# A nanobody against a DnaK suppressor-like domain

The target was the DnaK suppressor protein-like N-terminal domain-containing protein from an unclassified Bacteriovorax.

Target sequence: MDKLKDLIEQRQKLEERIKQLENELKKPLTNDSEENAVEEDNREVLYSLYQVEKENLARVDADINETK

Starting nanobody, numbered sequentially like the target: QVQLQESGGGLVQAGGSLRLSCAASGSISSFTSLDWDRQAPGKQRELVATIDSSGITIYADSVKGRFTISRDNAKNTVYLQMNSLKPEDTAVYYCNALRIRSPRNIGDYWGQGTQVTVSS

Predicted starting complex, target first:
């Protein structure tokens, strides 16, 4: 029971982080070429983190289903 | 390339309920998130509710316990059930779908909105 509650809280926090990453990823690039180069590097980092968080979410969700 | 069309808005008395629908012209199963946003006059657009590809939901604090987002992938439709409506819920409600395939392949699609007006 406490385990399931902890997993559900983990899932909620992951969902919130993923939504923040999605909001950052959907922002258009600026017309400033120097800022675009920095933004493209940041995009690759954000996308990599987004993929990791999605994998973490899938794992937590699977753990919840096994605990039910 | 994907068209979204909201429906179900209207005028309702405080305490009432409405159900919004968002019909997509194509499959919604590929989207990473499906959102309802709203914009009241003179205010910035705000996220109301989101549902991800796994069915997990997030709500703005102002609507928790009153609104429910859901989806039907077979009908390519997203819903927002709005209960216990308040005058401050008055806004244009927008459907938004987001698909992220890579850092450079991101689809961000919006409907045209549906007006919800809650009278006191």
């Amino acid at each position: 029971m406490d385990k399931l509650k902890d997993l559900i809280e983990q899932r909620q926090k992951l969902e919130e982080r993923i939504k923040q990453l999605e909001n950052e990823l959907k922002k258009p690039l600026t017309n400033d070429s120097e800022e675009n180069a920095v933004e493209e590097d940041n995009r690759e980092v954000l996308y990599s983190l987004y993929q990791v968080e999605k994998e973490n979410l899938a794992r937590v969700d699977a753990d919840i289903n096994e605990t039910k | 390339q994907v068209q979204l069309q909201e429906s179900g808005g209207g005028l309702v008395q405080a305490g009432g309920s409405l159900r919004l629908s968002c019909a997509a012209s194509g499959s919604i199963s590929s989207f990473t998130s499906l959102d309802w946003d709203r914009q009241a006059p003179g205010k910035q657009r705000e996220l109301v509710a989101t549902i991800d590809s796994s069915g997990i939901t997030i709500y703005a604090d102002s609507v928790k316990g009153r609104f429910t987002i859901s989806r039907d992938n077979a009908k390519n439709t997203v819903y927002l059930q709005m209960n216990s409506l308040k005058p401050e819920d008055t806004a244009v409600y927008y459907c938004n779908a987001l698909r992220i395939r890579s850092p450079r392949n991101i689809g961000d699609y919006w409907g045209q909105g549906t007006q919800v007006t809650v009278s006191s």

All structures and binding effects described here were computed, and none was measured.

## The CDR3 loop and the target's tyrosines

The first trial made S102P in the starting nanobody, which served as the initial reference. This CDR3 serine only grazed target Y47. The predicted result was a loss in affinity. The variant could not be placed reliably on the target, perhaps because proline restricts the backbone and removes its amide hydrogen.

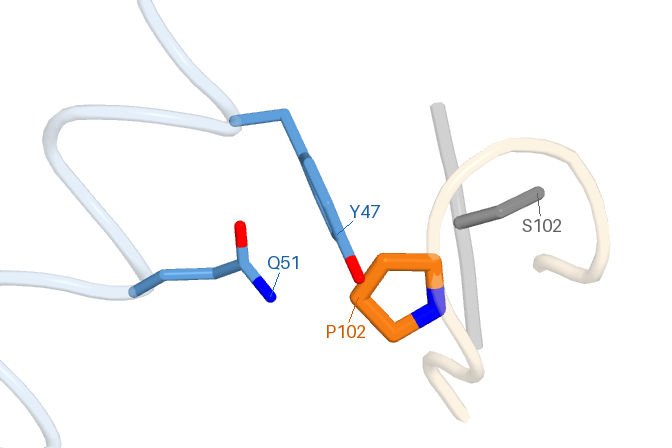
S102P overlaid on the reference pose near target Y47 and Q51, with the old side chain gray, the new one orange and target residues blue. Only one of the repeated predictions is pictured each time, with dashes for its possible hydrogen bonds; the text counts only contacts that most of the models share.

Next came T32R/D52G/I100P. Binder T32 brushed target E22 and Y50, D52 brushed target L57, and I100 nestled against target E22, L25, Y47 and Y50. In short, predicted binding was much worse. No dependable pose emerged. Replacing a well-packed isoleucine with proline was a plausible cause, though the other substitutions may have contributed.

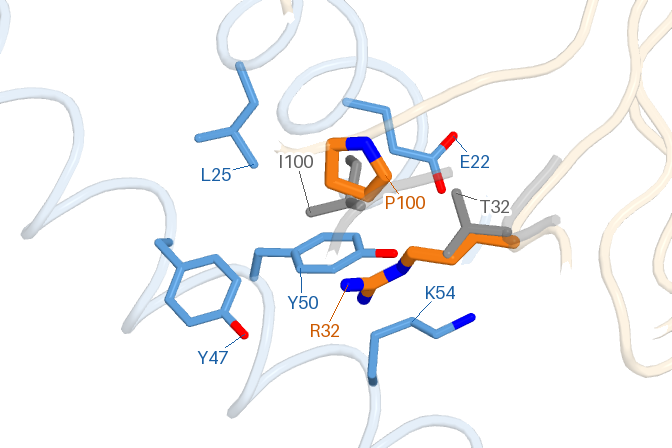
I100P and T32R overlaid on the reference pose, with target E22, L25, Y47, Y50 and K54.

I100V/S102T/I106N altered the same isoleucine, the serine beside target Y47, and binder I106, which lay against target L25 and K26. Modelled binding was greatly diminished, and the binding geometry became uncertain. Shortening one isoleucine and making the other polar may have left target L25 with too little nonpolar cover.

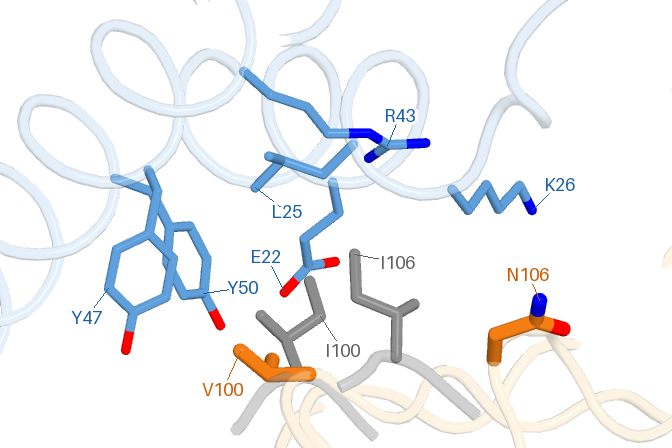
I100V and I106N overlaid on the reference pose, with target E22, L25, K26, R43, Y47 and Y50.

## Packing against the target's glutamates

In I58N/L98H/P103E, the original binder residues rested on target E15 (I58), E22 and K26 (L98), and E44 and Y47 (P103). The combination was predicted to hinder binding severely, and it gave no trustworthy pose. Three nonpolar side chains had become polar, and the new glutamate might have been repelled by target E44.

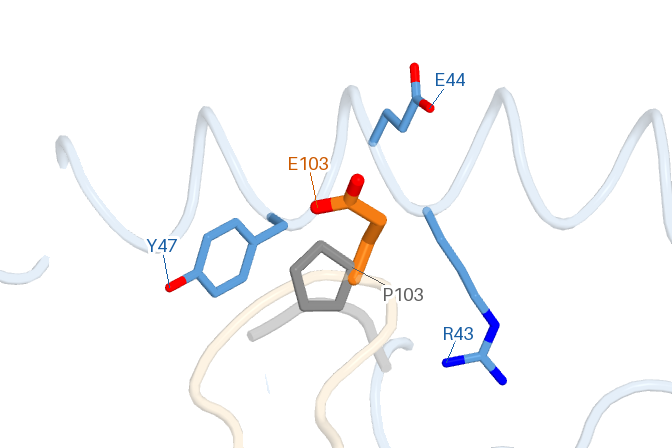
P103E with target R43, E44 and Y47.

T57R/L98H/S102M again replaced the leucine lying on target E22 and K26, along with two binder residues in marginal contact, T57 with target E15 and S102 with target Y47. The calculation suggested far poorer binding, with no settled placement. Long charged side chains offer methylene groups for packing, which leucine may have covered better than histidine could.

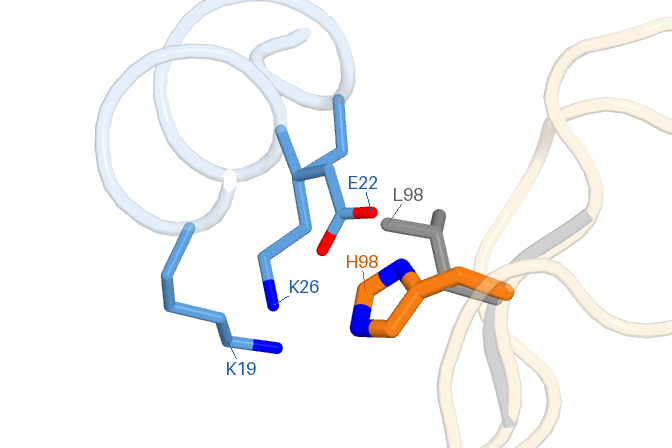
L98H overlaid on the reference pose, with target K19, E22 and K26.

I58L/R101N/D108L changed the binder's isoleucine on target E15, an arginine whose backbone hydrogen-bonded to target Y47, and an aspartate just within reach of target K26. Introduced into the reference, it produced a loss in predicted binding. The pose was too uncertain to interpret, although removing an acid near a lysine could have been costly.

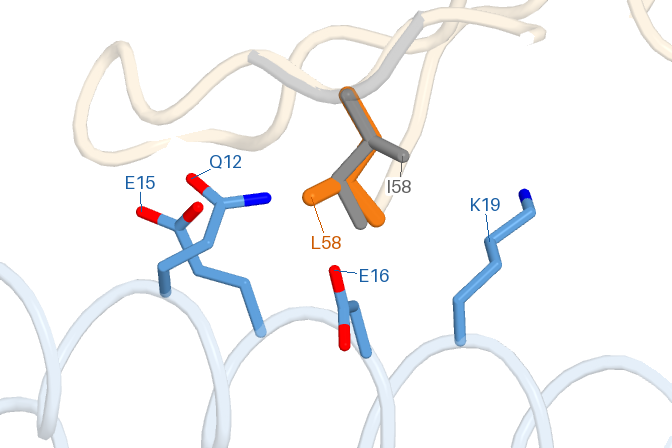
I58L overlaid on the reference pose, with target Q12, E15, E16 and K19.

## CDR1, CDR2 and their surroundings

T57I replaced a CDR2 threonine that scarcely reached target E15. The prediction was a gain in affinity, and the variant became the reference. The isoleucine was equally peripheral, but hydrogen bonds appeared from binder T50 to target K19 and from binder S54 to target K54. The benefit was probably indirect, through the seating of CDR2, and came despite binder D52 now lying near the like-charged target E22.

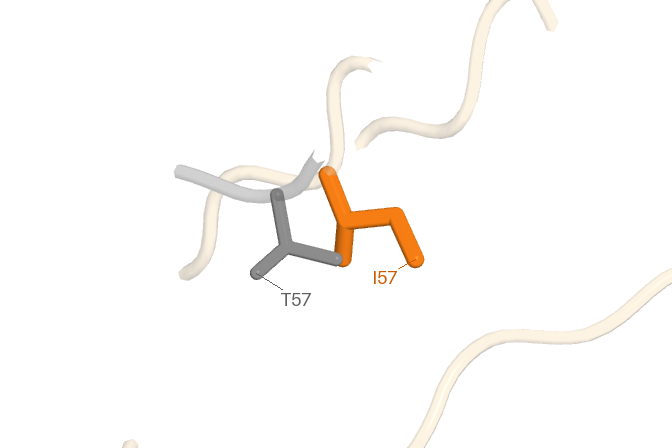
T57I, with no target residue close enough to be drawn.

T32I/L98Y/P103M followed. Binder T32 skimmed target E22, Y50 and K54, L98 lay on target E22 and K26, and P103 leaned on target R43, E44 and Y47. Put briefly, modelled binding was far worse. No clear pose was found. Tyrosine may have crowded its site, or CDR3 may have needed the rigidity of proline.

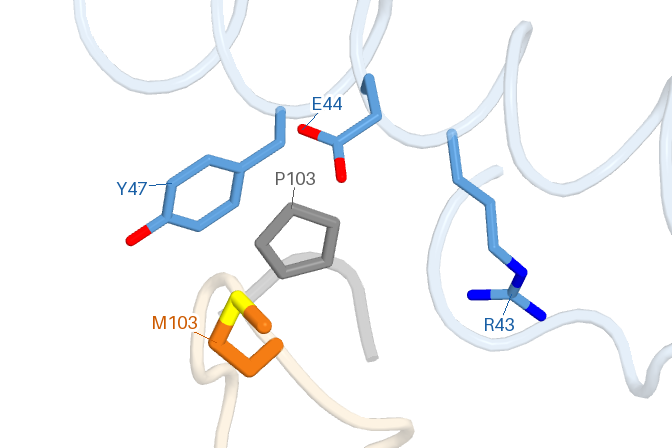
P103M overlaid on the reference pose, with target R43, E44 and Y47.

In F31L/S54T/R101S, binder F31 had no persistent target contact, S54 hydrogen-bonded to target K54, and R101 lightly touched target Y47. Predicted binding was diminished. The contacts at binder positions 31 and 101 were unchanged, while T54 merely rested against the target lysine. The missing hydrogen bond was the visible difference and a possible cause.

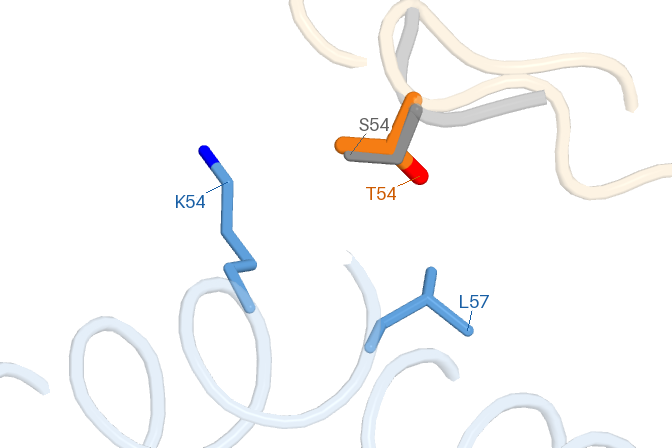
S54T with target K54 and L57.

T32D/D52R/I58T changed the binder threonine skimming target E22, Y50 and K54, the aspartate near target E22, and an isoleucine that now lay on target K19. The set was predicted to help binding and became the reference. Binder D32 formed a salt bridge with target K54, R52 bridged to target E15 and E22, and T58 packed against target E15.

Binder S33 and L47 also engaged target K19, and binder I56 moved from target E15 toward D61, while the hydrogen bonds from binder T50 and S54 disappeared. Better charge matching probably outweighed these losses and the nearness of R52 to the positive target K19, but no substitution was tested alone.

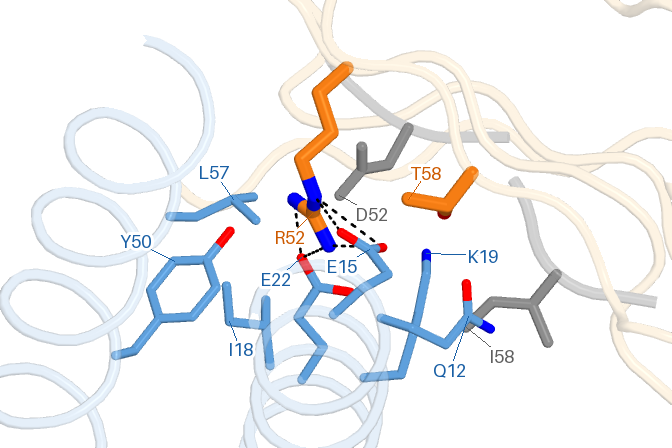
D52R and I58T with target Q12, E15, I18, K19, E22, Y50 and L57.

## Contacts around target K26

L98I/R101Y/I106Q altered the binder's leucine on target E22 and K26, the arginine bonded through its backbone to target Y47, and the isoleucine on target L25. The calculation pointed to much poorer binding. Binder Y101 kept the backbone bond, I98 retained only target K26, and Q106 packed on that lysine and hydrogen-bonded to its backbone.

The pose shifted, bringing binder D32 onto target Y50 and binder R52 onto target K19. That lysine lost its contacts with binder S33, D35 and L47, including a salt bridge, which probably cost more than the new contacts returned.

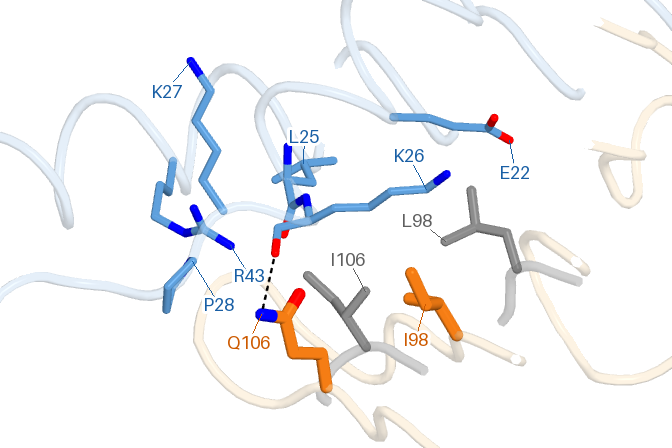
I106Q and L98I with target E22, L25, K26, K27, P28 and R43.

In T58I/L98N/S102A, binder T58 rested on target E15, L98 spanned target E22 and K26, and S102 grazed target Y47. Placed in the reference, these substitutions produced a predicted loss in binding. Binder I58 reached target R11 as well as E15, and A102 stayed peripheral. N98 traded its packing for a hydrogen bond to target K26, and binder Y59 lost a backbone hydrogen bond to target Q12. Either change could have contributed.

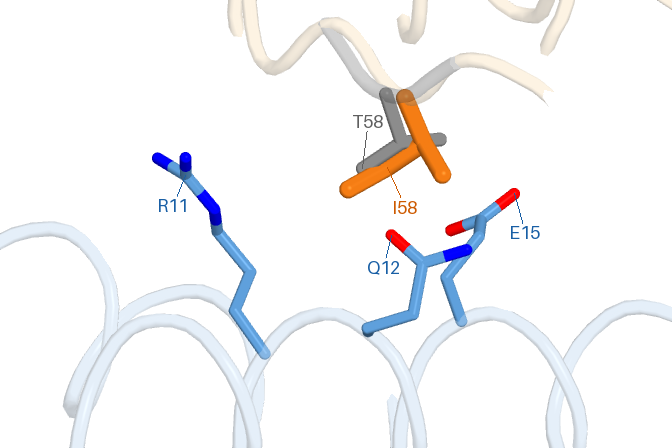
T58I with target R11, Q12 and E15.

L98M/S102V/D108N changed the same binder leucine and serine, plus the aspartate that now packed against target K26 and formed a salt bridge with it. The likely result, by prediction, was a large loss in affinity. Binder M98 and V102 kept their predecessors' contacts, but neutral N108 could only pack against the lysine. Losing the ion pair was a reasonable explanation, although the bond from binder Y59 to target Q12 also vanished.

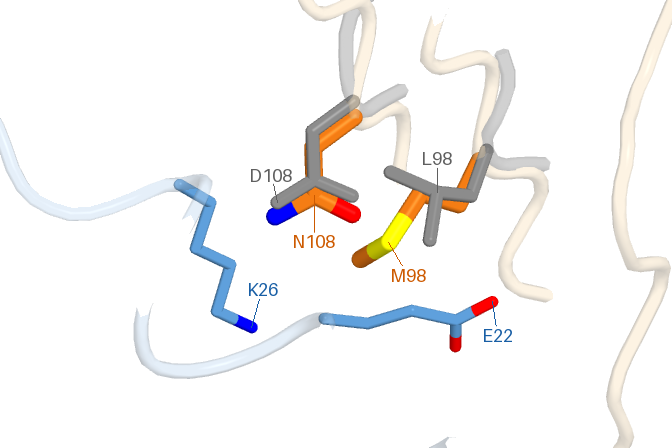
L98M and D108N with target E22 and K26.

## The lysines and the edges of the interface

D32H/I56V/L98D replaced the binder's salt-bridge partner for target K54, an isoleucine on target L57 and D61, and the leucine on target E22 and K26. In sum, predicted binding was far worse, and no reliable pose remained. The set removed a favorable charge and probably put an acid beside target E22, so electrostatics may have suffered at both sites.

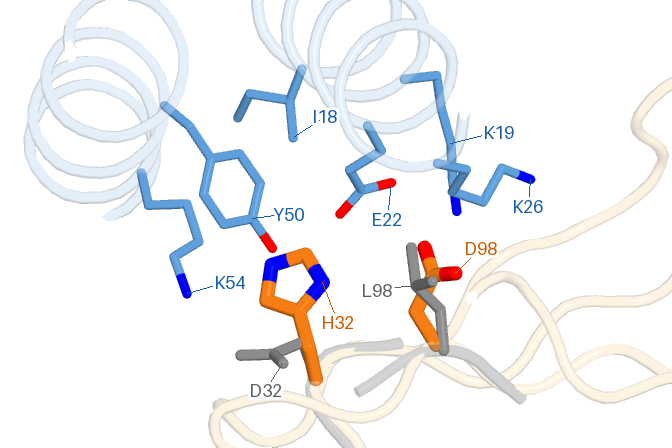
D32H and L98D overlaid on the reference pose, with target I18, K19, E22, K26, Y50 and K54.

S33A/D35G/I100L affected two binder partners of target K19, the hydrogen-bonding S33 and the salt-bridging D35, as well as the isoleucine among target E22, L25, Y47 and Y50. Computed binding was sharply diminished, and the placement was uncertain. Neither alanine nor glycine has a side chain that can satisfy a lysine's charge, and leucine's different branching may also have fitted poorly.

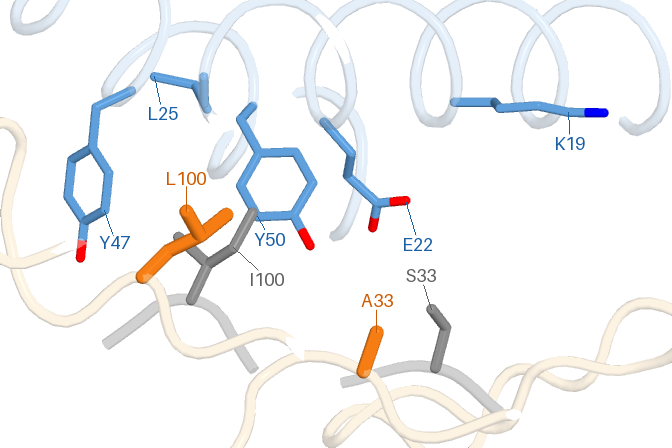
I100L and S33A with target K19, E22, L25, Y47 and Y50.

In Y59L/L98H/D108A, binder Y59 made a backbone hydrogen bond to target Q12, L98 covered target E22 and K26, and D108 paired with that lysine. The combination was expected to hinder binding greatly. Binder L59 and A108 made no lasting target contact, and H98 touched only target K26. The loss plausibly reflected weakening at all three sites.

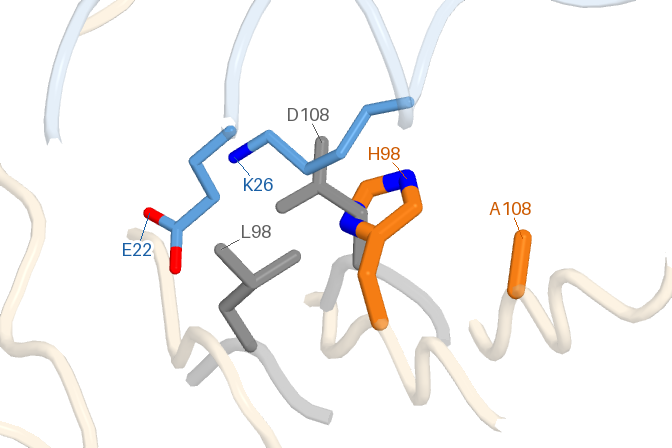
L98H and D108A with target E22 and K26.

S33T/T58L/R104T changed the binder serine bonded to target K19, the threonine on target E15, and an arginine that just reached target E40. Modelling suggested poorer binding. Binder T33 only brushed target K19 and E22, L58 brushed target Q12, E15 and E16, and T104 lost steady contact. Binder I56 gained target E15, and R52 drew away from target K19. However, the bond from binder Y59 to target Q12 and the salt bridge to target K26 both broke, suggesting a looser fit overall.

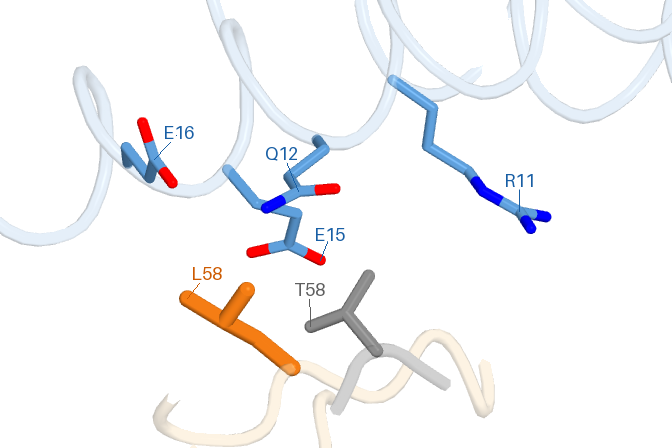
T58L with target R11, Q12, E15 and E16.

I56T/R101D/D108E altered the binder isoleucine on target L57 and D61, the arginine whose backbone bonded to target Y47, and the aspartate paired with target K26. Introduced into the reference, it produced a gain in predicted binding and was carried forward. Binder T56 kept both contacts, reached target R11 and added a hydrogen bond to target D61. D101 preserved the backbone bond, and E108 preserved the salt bridge.

Binder R52 also settled against target L57, while S33 lost its bond to target K19 and I106 left target L25. A hydroxyl probably suited the charged surroundings of position 56, though the credit belonged to the set as a whole.

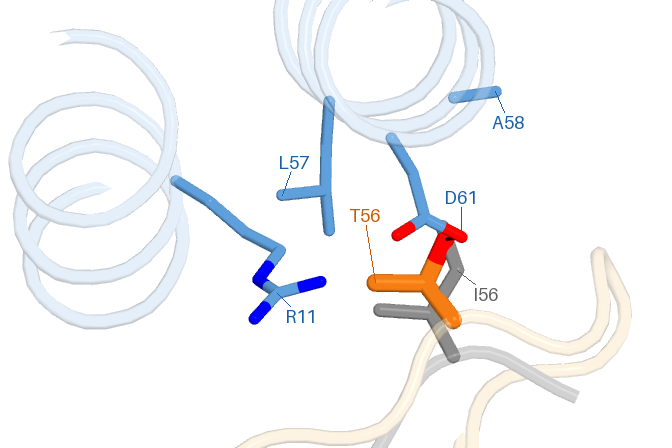
I56T with target R11, L57, A58 and D61.

## What the target favors

The best design carried T32D/D52R/I56T/T57I/I58T/R101D/D108E. It was predicted to bind far better than the starting nanobody, with moderate confidence in the modelled interface.

Final sequence: QVQLQESGGGLVQAGGSLRLSCAASGSISSFDSLDWDRQAPGKQRELVATIRSSGTITYADSVKGRFTISRDNAKNTVYLQMNSLKPEDTAVYYCNALRIDSPRNIGEYWGQGTQVTVSS

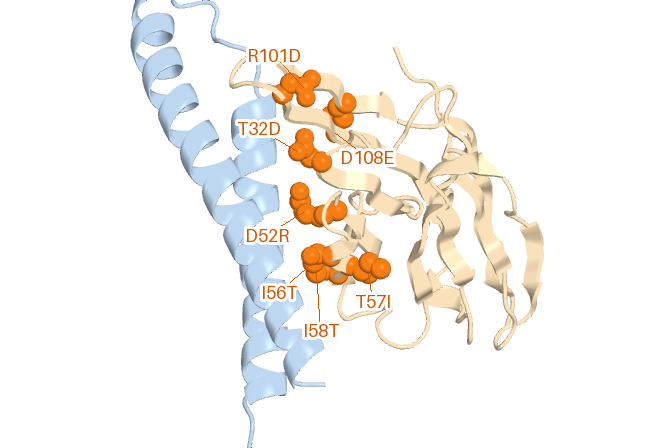
The whole final complex, with the target pale blue, the binder pale orange and the side chains that differ from the start as orange spheres.

Most substitutions were tested in groups, so preferences at single positions remained inferences. The predictions favored matching the charges on the target's helices, with acids at binder positions 32, 35 and 108 facing target K54, K19 and K26. Arginine suited binder position 52, between target E15 and E22, and position 104, beside target E40 and E44.

In CDR2, they favored threonine at 56, where it could bond to target D61, threonine at 58, against target R11 and E15, and isoleucine at the peripheral position 57. Backbone hydrogen bonds ran from binder positions 59, 101 and 103 to target Q12, Y47 and R43, respectively.

Nonpolar packing was best left as it began, with binder L98 on target E22 and K26, I100 among target L25, Y47 and Y50, and P103 against target R43, E44 and Y47. Every variant that replaced one of these three, or binder S102, was predicted to bind less well, even when the replacement was conservative. The predictions argued against reshaping those CDR3 positions and against removing the acids that faced the target's lysines.